The target was a Wzt C-terminal domain-containing protein from Candidatus Aminicenantes bacterium: MEQISTPMVNAMLVCDSVIDEAITNKKSLMGIFENINVTEFPYVHHSLCVYVKLTQIGGKHYFRLELIDLQNGTINAKIETPEALTIDESKDTLEFVYTLKNLRFKHAGDYEFRILVDQNLVYKKSFGVQKQPRGK

The starting binder was a 66-residue minibinder: MRVDVSEETLEKADQLVIVEIKSSSGNITIDIYIFTEQGVVIYRVSRDGGEPYYEASNEKVYDLLQ

Modelled complex:
């Protein structure tokens, strides 16, 4: 059931990078992926991006991104705005680009990014970290 | 973009997260989260330079830093 005051997720994607084109103010999402292939653990992933587009988000809100290890349910990352952000128009769209550097993975498995508004889960996007044989 | 983060803070960073929030009306906020063993420091990108926007102890997300 959709509520007018409830945030709507127009997009949530995990990718290698997000590029802003200065002249047009358009974003390009580069390297959208569902899996990371790793030869050994622990693994440090140099950089990835999470793109989120929300609508129906007027007023004062806290935003949190969580990365969940679905194998054991632990929160591997939590990025929350330290103060509420005030959004002037309820009809505005918001675009979030989270760039995560040196993200550590202790083991293969399924992982999930979650976006929360005022502590309420709004959407989630999973991806896999898969171990591949060395020497291929 | 211009970021006012001390070189000492950057050298101690274990992990870095950049959060850009842009509205359709054109407002842009860019925050840089710097995670260390001592906690998290958040810098907001400023046109006139500035101090850390927010400092707090890490929320004990050890799996993130471990």
């Amino acid at each position: 059931m959709e509520q007018i005051s409830t945030p709507m997720v127009n997009a949530m994607l995990v990718c290698d990078s997000v590029i802003d084109e200065a002249i047009t103010n358009k974003k390009s999402l580069m390297g959208i992926f569902e899996n990371i292939n790793v030869t050994e653990f622990p693994y440090v992933h140099h950089s990835l991006c999470v793109y989120v587009k929300l609508t129906q988000i007027g007023g004062k809100h806290y935003f949190r991104l969580e990365l969940i290890d679905l194998q054991n349910g632990t929160i591997n990352a939590k990025i929350e705005t330290p103060e509420a952000l005030t959004i002037d128009e309820s009809k505005d769209t918001l675009e979030f680009v989270y760039t995560l550097k040196n993200l550590r993975f202790k083991h293969a498995g399924d992982y999930e990014f979650r976006i929360l508004v005022d502590q309420n889960l709004v959407y989630k996007k999973s991806f896999g970290v898969q171990k591949q044989p060395r020497g291929k | 973009m211009r970021v006012d983060v001390s070189e000492e803070t950057l050298e101690k960073a274990d992990q870095l997260v950049i959060v850009e929030i842009k509205s359709s009306s054109g407002n842009i906020t860019i925050d840089i989260y710097i995670f260390t063993e001592q906690g998290v420091v958040i810098y907001r990108v400023s046109r006139d330079g500035g101090e850390p926007y927010y400092e707090a102890s890490n929320e004990k997300v050890y799996d993130l830093l471990q």

At the site, the binder's first strand paired with the backbone of target E95, V97, T99 and K101, while binder V17, V19 and I21 rested on target I79, L100, Y98 and F96. Other binder strands reached the target loop at P82. Structures and changes in binding alike were predicted, not measured. Each design was made from the best sequence up to that point, called the parent sequence.

## Design 1: Y33V and I42E

Binder Y33 lay against target I79 and E80 and hydrogen-bonded to the E80 backbone, while binder I42 touched target P82. Predicted binding after Y33V and I42E was worse than that of the parent sequence, which was kept. No reliable pose emerged. Removing an aromatic ring or placing a charge beside the nonpolar proline may have been responsible.

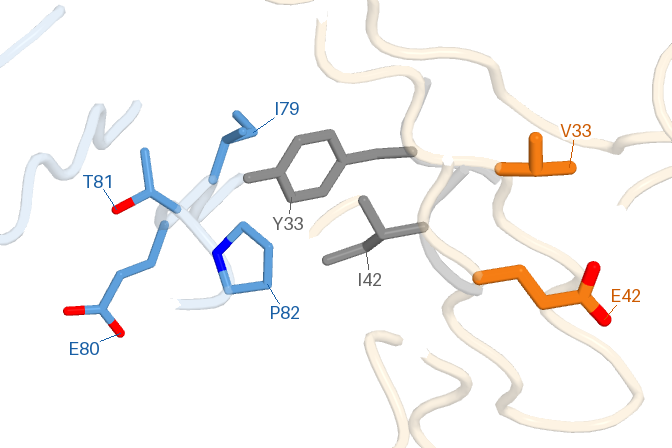
Y33V and I42E beside target I79, E80, T81 and P82, with old side chains gray, new ones orange and target residues blue. The close-ups each come from a single predicted structure, whose polar contacts are dashed; the text counts only contacts that most of the models share.

## Design 2: E55M and Q66K

Binder E55, on strand 4, had no stable target contact, and the terminal Q66 only grazed target K106. Carrying E55M and Q66K, the binder was predicted to be far stronger, and it became the parent sequence. M55 settled against target P82 and E83. The pose shifted, bringing binder I30 and Y43 onto P82 and parting binder Q15 from target N102. Methionine plausibly covered the proline and removed a negative charge near E83, although the two mutations were not tested apart.

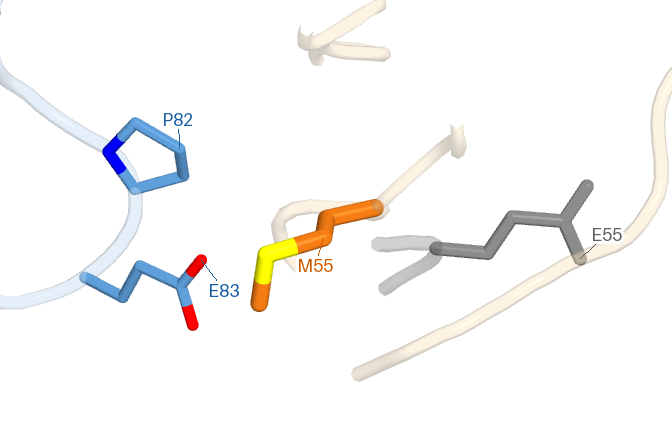
E55M beside target P82 and E83, with the old binder laid onto the new pose.

## Design 3: I32R and Y53N

I32R replaced a strand 2 residue that brushed target I79 and E80, and Y53N a strand 4 residue hydrogen-bonded to target E83. A large predicted impairment followed, and both were discarded. Neither new side chain held a target contact, and the pose moved, taking binder I30 and Y43 off target P82. Either polar replacement could have disrupted the nonpolar face around that proline.

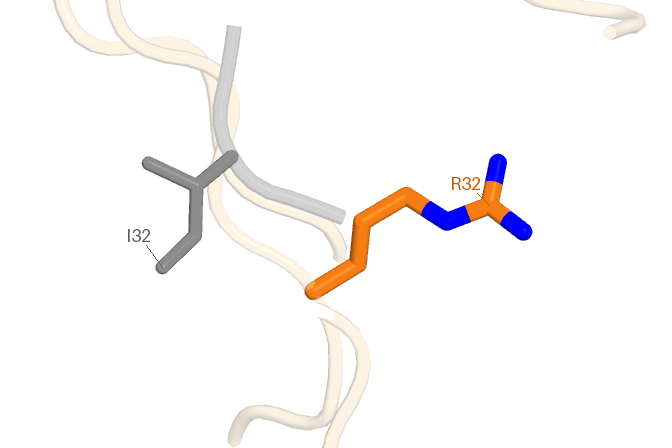
I32R, with the old binder laid onto the new pose and no target residue near enough to draw.

## Design 4: R47D and M55L

Binder R47, on strand 3, scarcely reached target L85, whereas M55 lay on target P82 and E83. Modelled binding after R47D and M55L was on par with that of the parent sequence, which was retained. L55 kept both contacts and D47 made no lasting one. Leucine apparently covered the proline adequately, and the charge at 47 seemed unimportant.

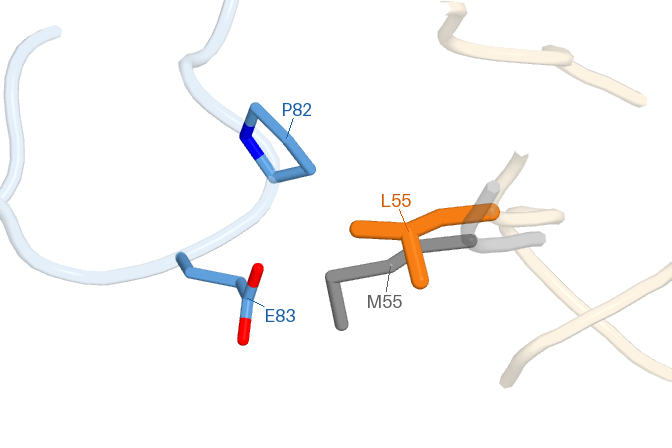
M55L beside target P82 and E83.

## Design 5: I28Y and R47K

Binder I28, on strand 2, and R47 each skimmed target L85. With I28Y and R47K, the binder was expected to be no different in strength, and the parent sequence stood. Y28 leaned on L85, K47 had no stable partner, and binder S25 gained a hydrogen bond to the target D88 backbone. These added contacts may have been too peripheral to matter.

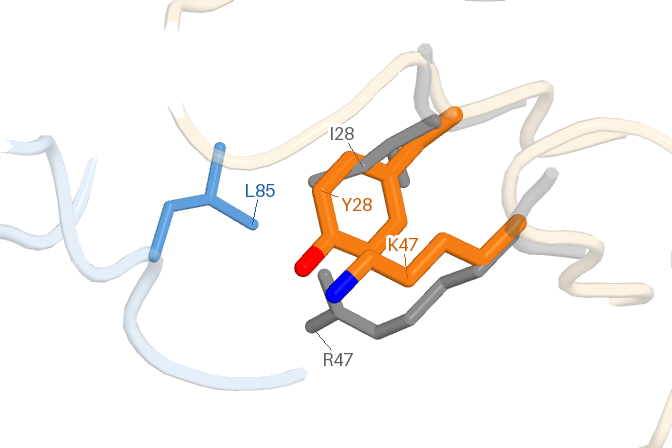
I28Y and R47K beside target L85.

## Design 6: V19S and K22A

V19S and K22A altered strand 1. V19 had rested on target Y98, while K22 paired with the target E95 backbone and hydrogen-bonded to target N25, near the like-charged K27. Predicted binding was severely impaired, and the design was dropped. The binder could not be placed with confidence. Loss of nonpolar packing, of lysine's hydrogen bonds or of valine's preference for strands could each have contributed.

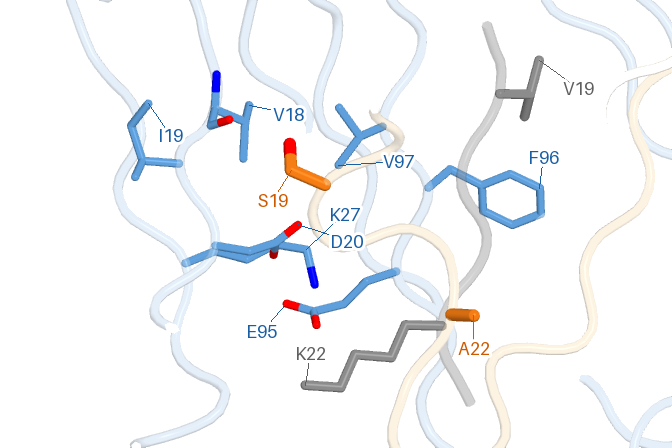
K22A and V19S laid onto the earlier pose, near target D20, K27, E95, F96 and V97.

## Design 7: E20D and I21V

Binder E20 paired with the target V97 backbone near the like-charged target D20, and binder I21 contacted target L94 and F96. Computed binding after E20D and I21V matched that of the parent sequence, so neither was adopted. The backbone pairing survived, and V21 touched target L85, L94 and F96. Valine, nonpolar and β-branched like isoleucine, probably served the same role.

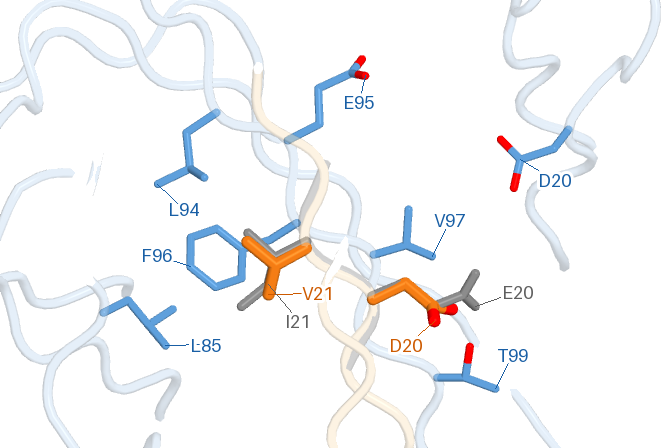
I21V and E20D near target D20, L85, L94, F96 and V97.

## Design 8: L16F and I18K

On strand 1, binder L16 and I18 formed backbone hydrogen bonds with target K101 and T99, respectively. Carrying L16F and I18K, the design was predicted to bind much like the parent sequence, which stayed in place. Both pairings persisted, presumably because main-chain bonds depend little on the attached side chain.

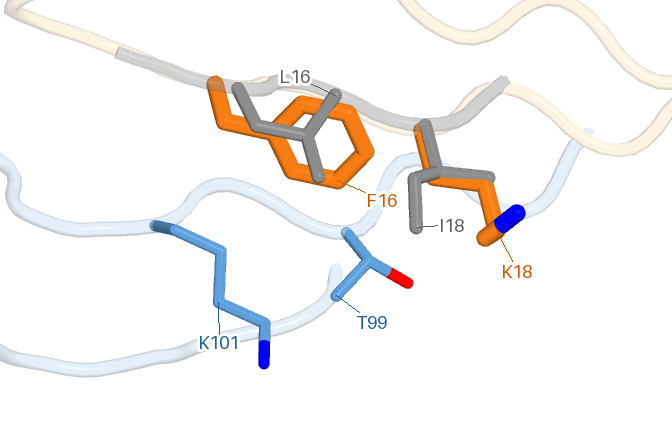
I18K and L16F beside target T99 and K101.

## Design 9: I28M and M55F

The binder was changed by I28M, where isoleucine had grazed target L85, and M55F, where methionine had covered target P82 and E83. No net effect on binding was predicted, and neither was kept. M28 engaged L85, F55 preserved the methionine contacts, and binder Q15 regained its bond to the target N102 backbone. Position 55 appeared to accept nonpolar side chains of several shapes.

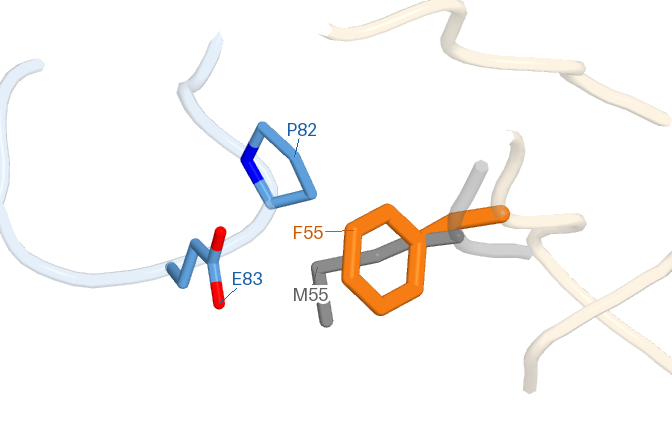
M55F beside target P82 and E83.

## Design 10: I18K and Y53F

Binder I18 paired with the target T99 backbone, and binder Y53 hydrogen-bonded to target E83. Predicted binding after I18K and Y53F was level with that of the parent sequence, which was retained. K18 kept the pairing, but F53 had no stable contact and binder M55 left E83. The tyrosine hydrogen bond thus seemed dispensable, and its loss was unlikely to explain design 3.

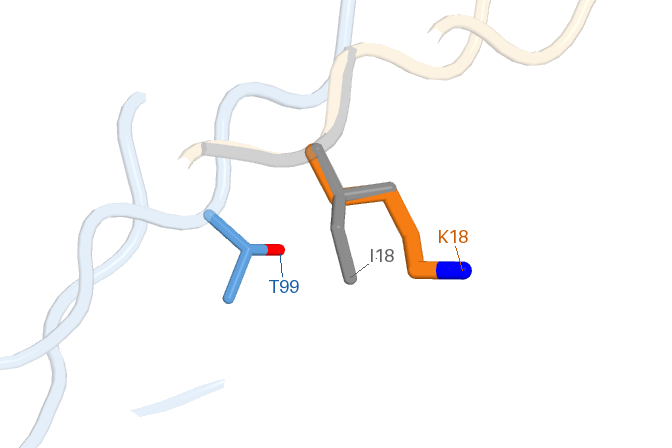
I18K beside target T99.

## Design 11: K22R and V45Y

Binder K22 bonded to target N25 and the E95 backbone, while V45, on strand 3, lightly touched target P82. With K22R and V45Y, the binder was modelled as neither stronger nor weaker, leaving the parent sequence unchanged. R22 formed salt bridges with target D20 and E95, and Y45 only skimmed target T81 to E83. Binder I30 and M55 lost contact with P82, which may have offset the new ion pairs.

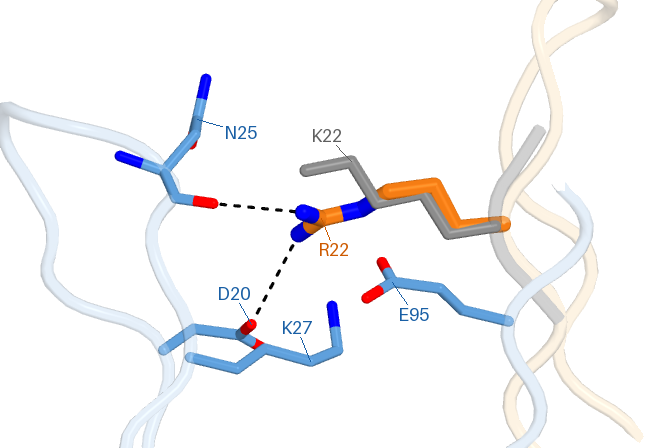
K22R among target D20, N25, K27 and E95.

## Design 12: I21T and S24A

I21T changed the residue lying on target L94 and F96, and S24A a loop residue hydrogen-bonded to target D92. What followed was a large drop in predicted binding, and both were rejected. T21 kept its neighbours, A24 traded D92 for target T93, and binder I30 and Y43 came off target P82. A hydroxyl among nonpolar residues, the lost D92 bonds, or both could account for this.

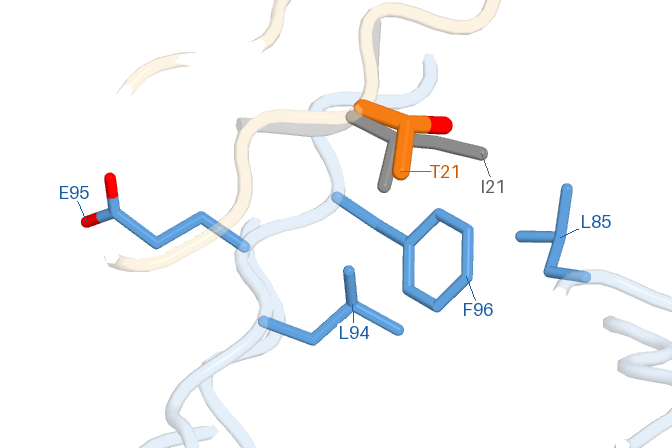
I21T near target L85, L94, E95 and F96.

## Design 13: I21L and Y53D

Binder I21 sat against target L94 and F96, and binder Y53 bonded to target E83. Computed binding after I21L and Y53D was far worse than that of the parent sequence, which was kept. L21 retained its contacts and added target L85, but D53 held none, and binder I30 and Y43 left target P82. Aspartate may have been repelled by E83, or the missing ring may have supported neighbouring side chains, though leucine could also have contributed.

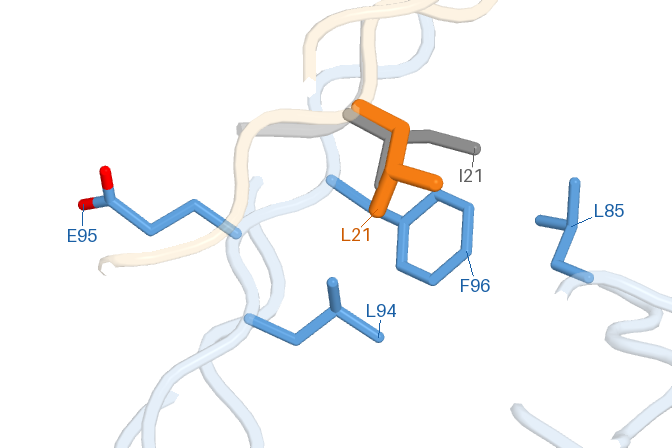
I21L near target L85, L94, E95 and F96.

## Design 14: S23T and S25N

Binder S23, ending strand 1, brushed target D92, T93 and L94, and S25, in the following loop, brushed target D88 and D92. Carrying S23T and S25N, the design was expected to bind about as well as the parent sequence and did not replace it. Binder T23 rested on L94, and binder N25 hydrogen-bonded to D88. Exposed hydrogen bonds compete with water, which may have limited the benefit.

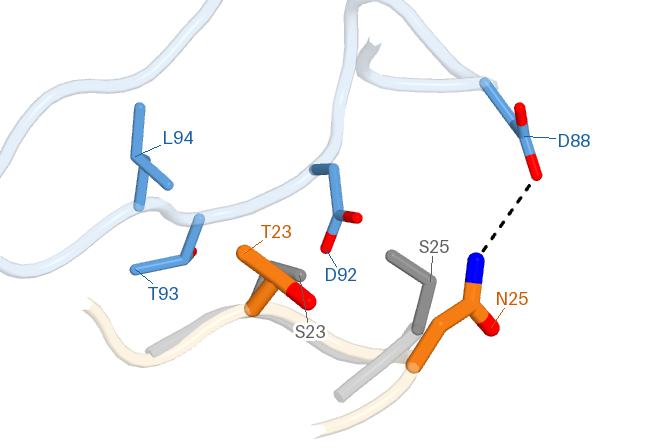
S23T and S25N near target D88, D92, T93 and L94.

## Design 15: E20H and I21L

E20H altered the residue paired with target V97, near target D20, and I21L the one touching target L94 and F96. The predicted result was impaired binding, and neither was carried forward. Pairing and packing remained and the like-charge proximity disappeared, so the contacts did not explain the loss. Both designs containing L21 fared poorly, suggesting a preference for β-branching, but leucine was never tested alone.

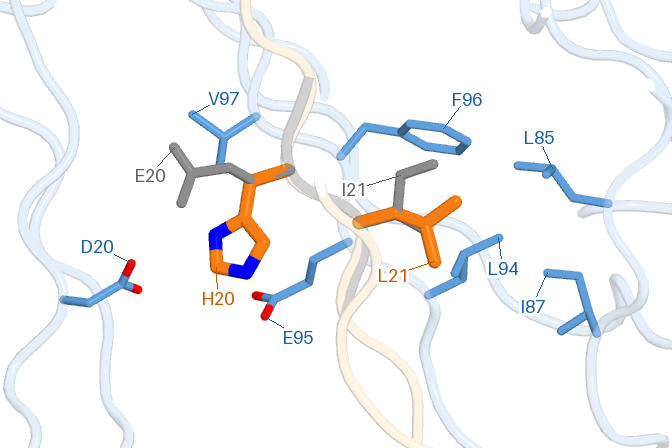
I21L and E20H near target D20, L85, L94, F96 and V97.

## Design 16: V17F and S24H

Binder V17 contacted target I79 and L100, and binder S24 hydrogen-bonded to target D92. Predicted binding after V17F and S24H was better than that of the parent sequence, which this design replaced. F17 reached target A77 as well as I79 and L100, while H24 both bonded to and lay against D92. Binder Q15 gained hydrogen bonds to target N102 and R104, and binder V19 reached I79. The phenyl ring plausibly filled the nonpolar patch more fully, although histidine might also have helped.

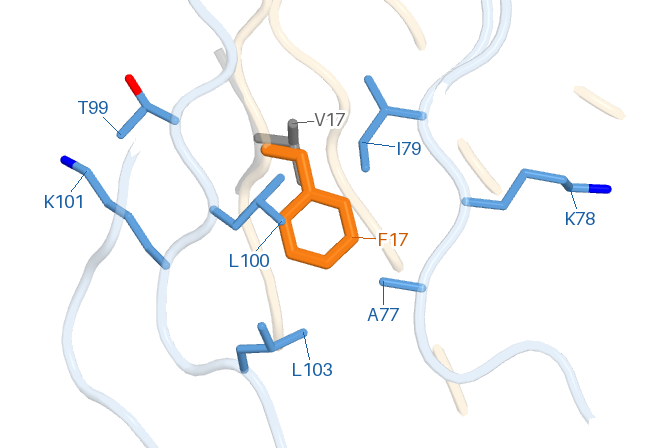
V17F near target A77, I79, L100 and L103.

## Design 17: E20D and H24S

Binder E20 still paired with target V97, and H24 engaged target D92. With E20D and H24S, the binder was predicted to be about as strong as the parent sequence, which was retained. Binder D20 kept the pairing, and S24 touched target K91. Because the advantage survived the return to serine, and E20D had appeared neutral in design 7, F17 was the likelier source of the preceding gain.

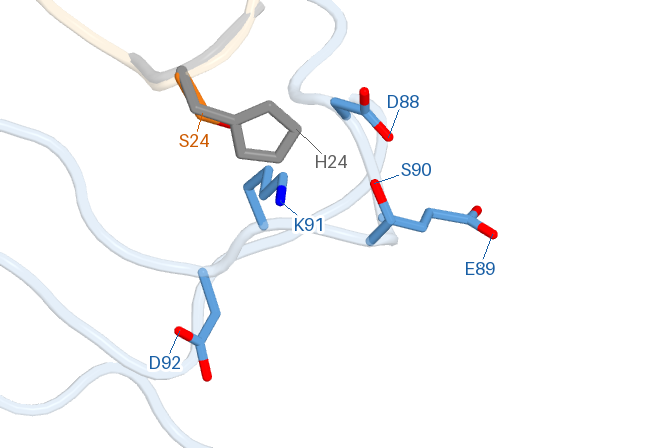
H24S near target D88, E89, S90, K91 and D92.

## Final sequence and target preferences

Design 16, carrying V17F, S24H, E55M and Q66K, was the best overall and was predicted to bind far better than the start, with a confidently modelled interface: MRVDVSEETLEKADQLFIVEIKSHSGNITIDIYIFTEQGVVIYRVSRDGGEPYYMASNEKVYDLLK

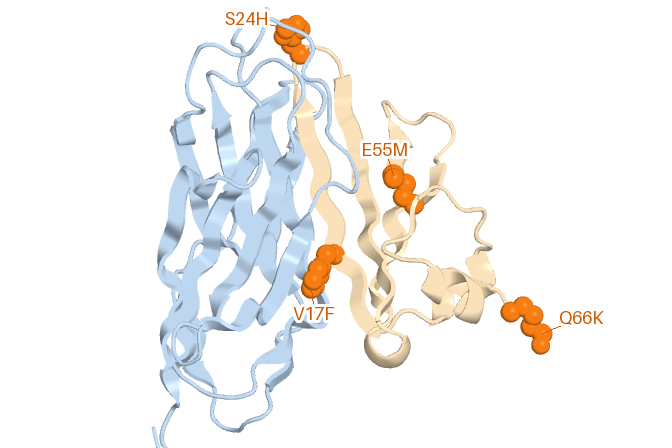
The final complex, with the target pale blue, the binder pale orange and side chains differing from the start as orange spheres.

The predictions favored a binder strand paired with target E95 to K101 and bearing nonpolar side chains at alternate positions: phenylalanine at 17 against target A77, I79 and L100, valine at 19 against target I79 and Y98, and isoleucine or valine at 21 against target F96. They also favored nonpolar cover for target P82, supplied by binder I30, Y43 and methionine, leucine or phenylalanine at 55, with I32 and an aromatic residue at 53 nearby. Lysine or arginine suited binder position 22, near target N25 and E95.

Binder positions 16, 18, 23, 25, 28 and 47 tolerated the replacements tried, and 24 accepted serine or histidine, but extra peripheral contacts brought no clear predicted gain. The mutations to avoid, all judged in pairs, were polar or charged replacements at binder 19, 21, 32 and 42, loss of the ring at 33 or 53, leucine at 21, alanine at 22 or 24, and possibly histidine at 20.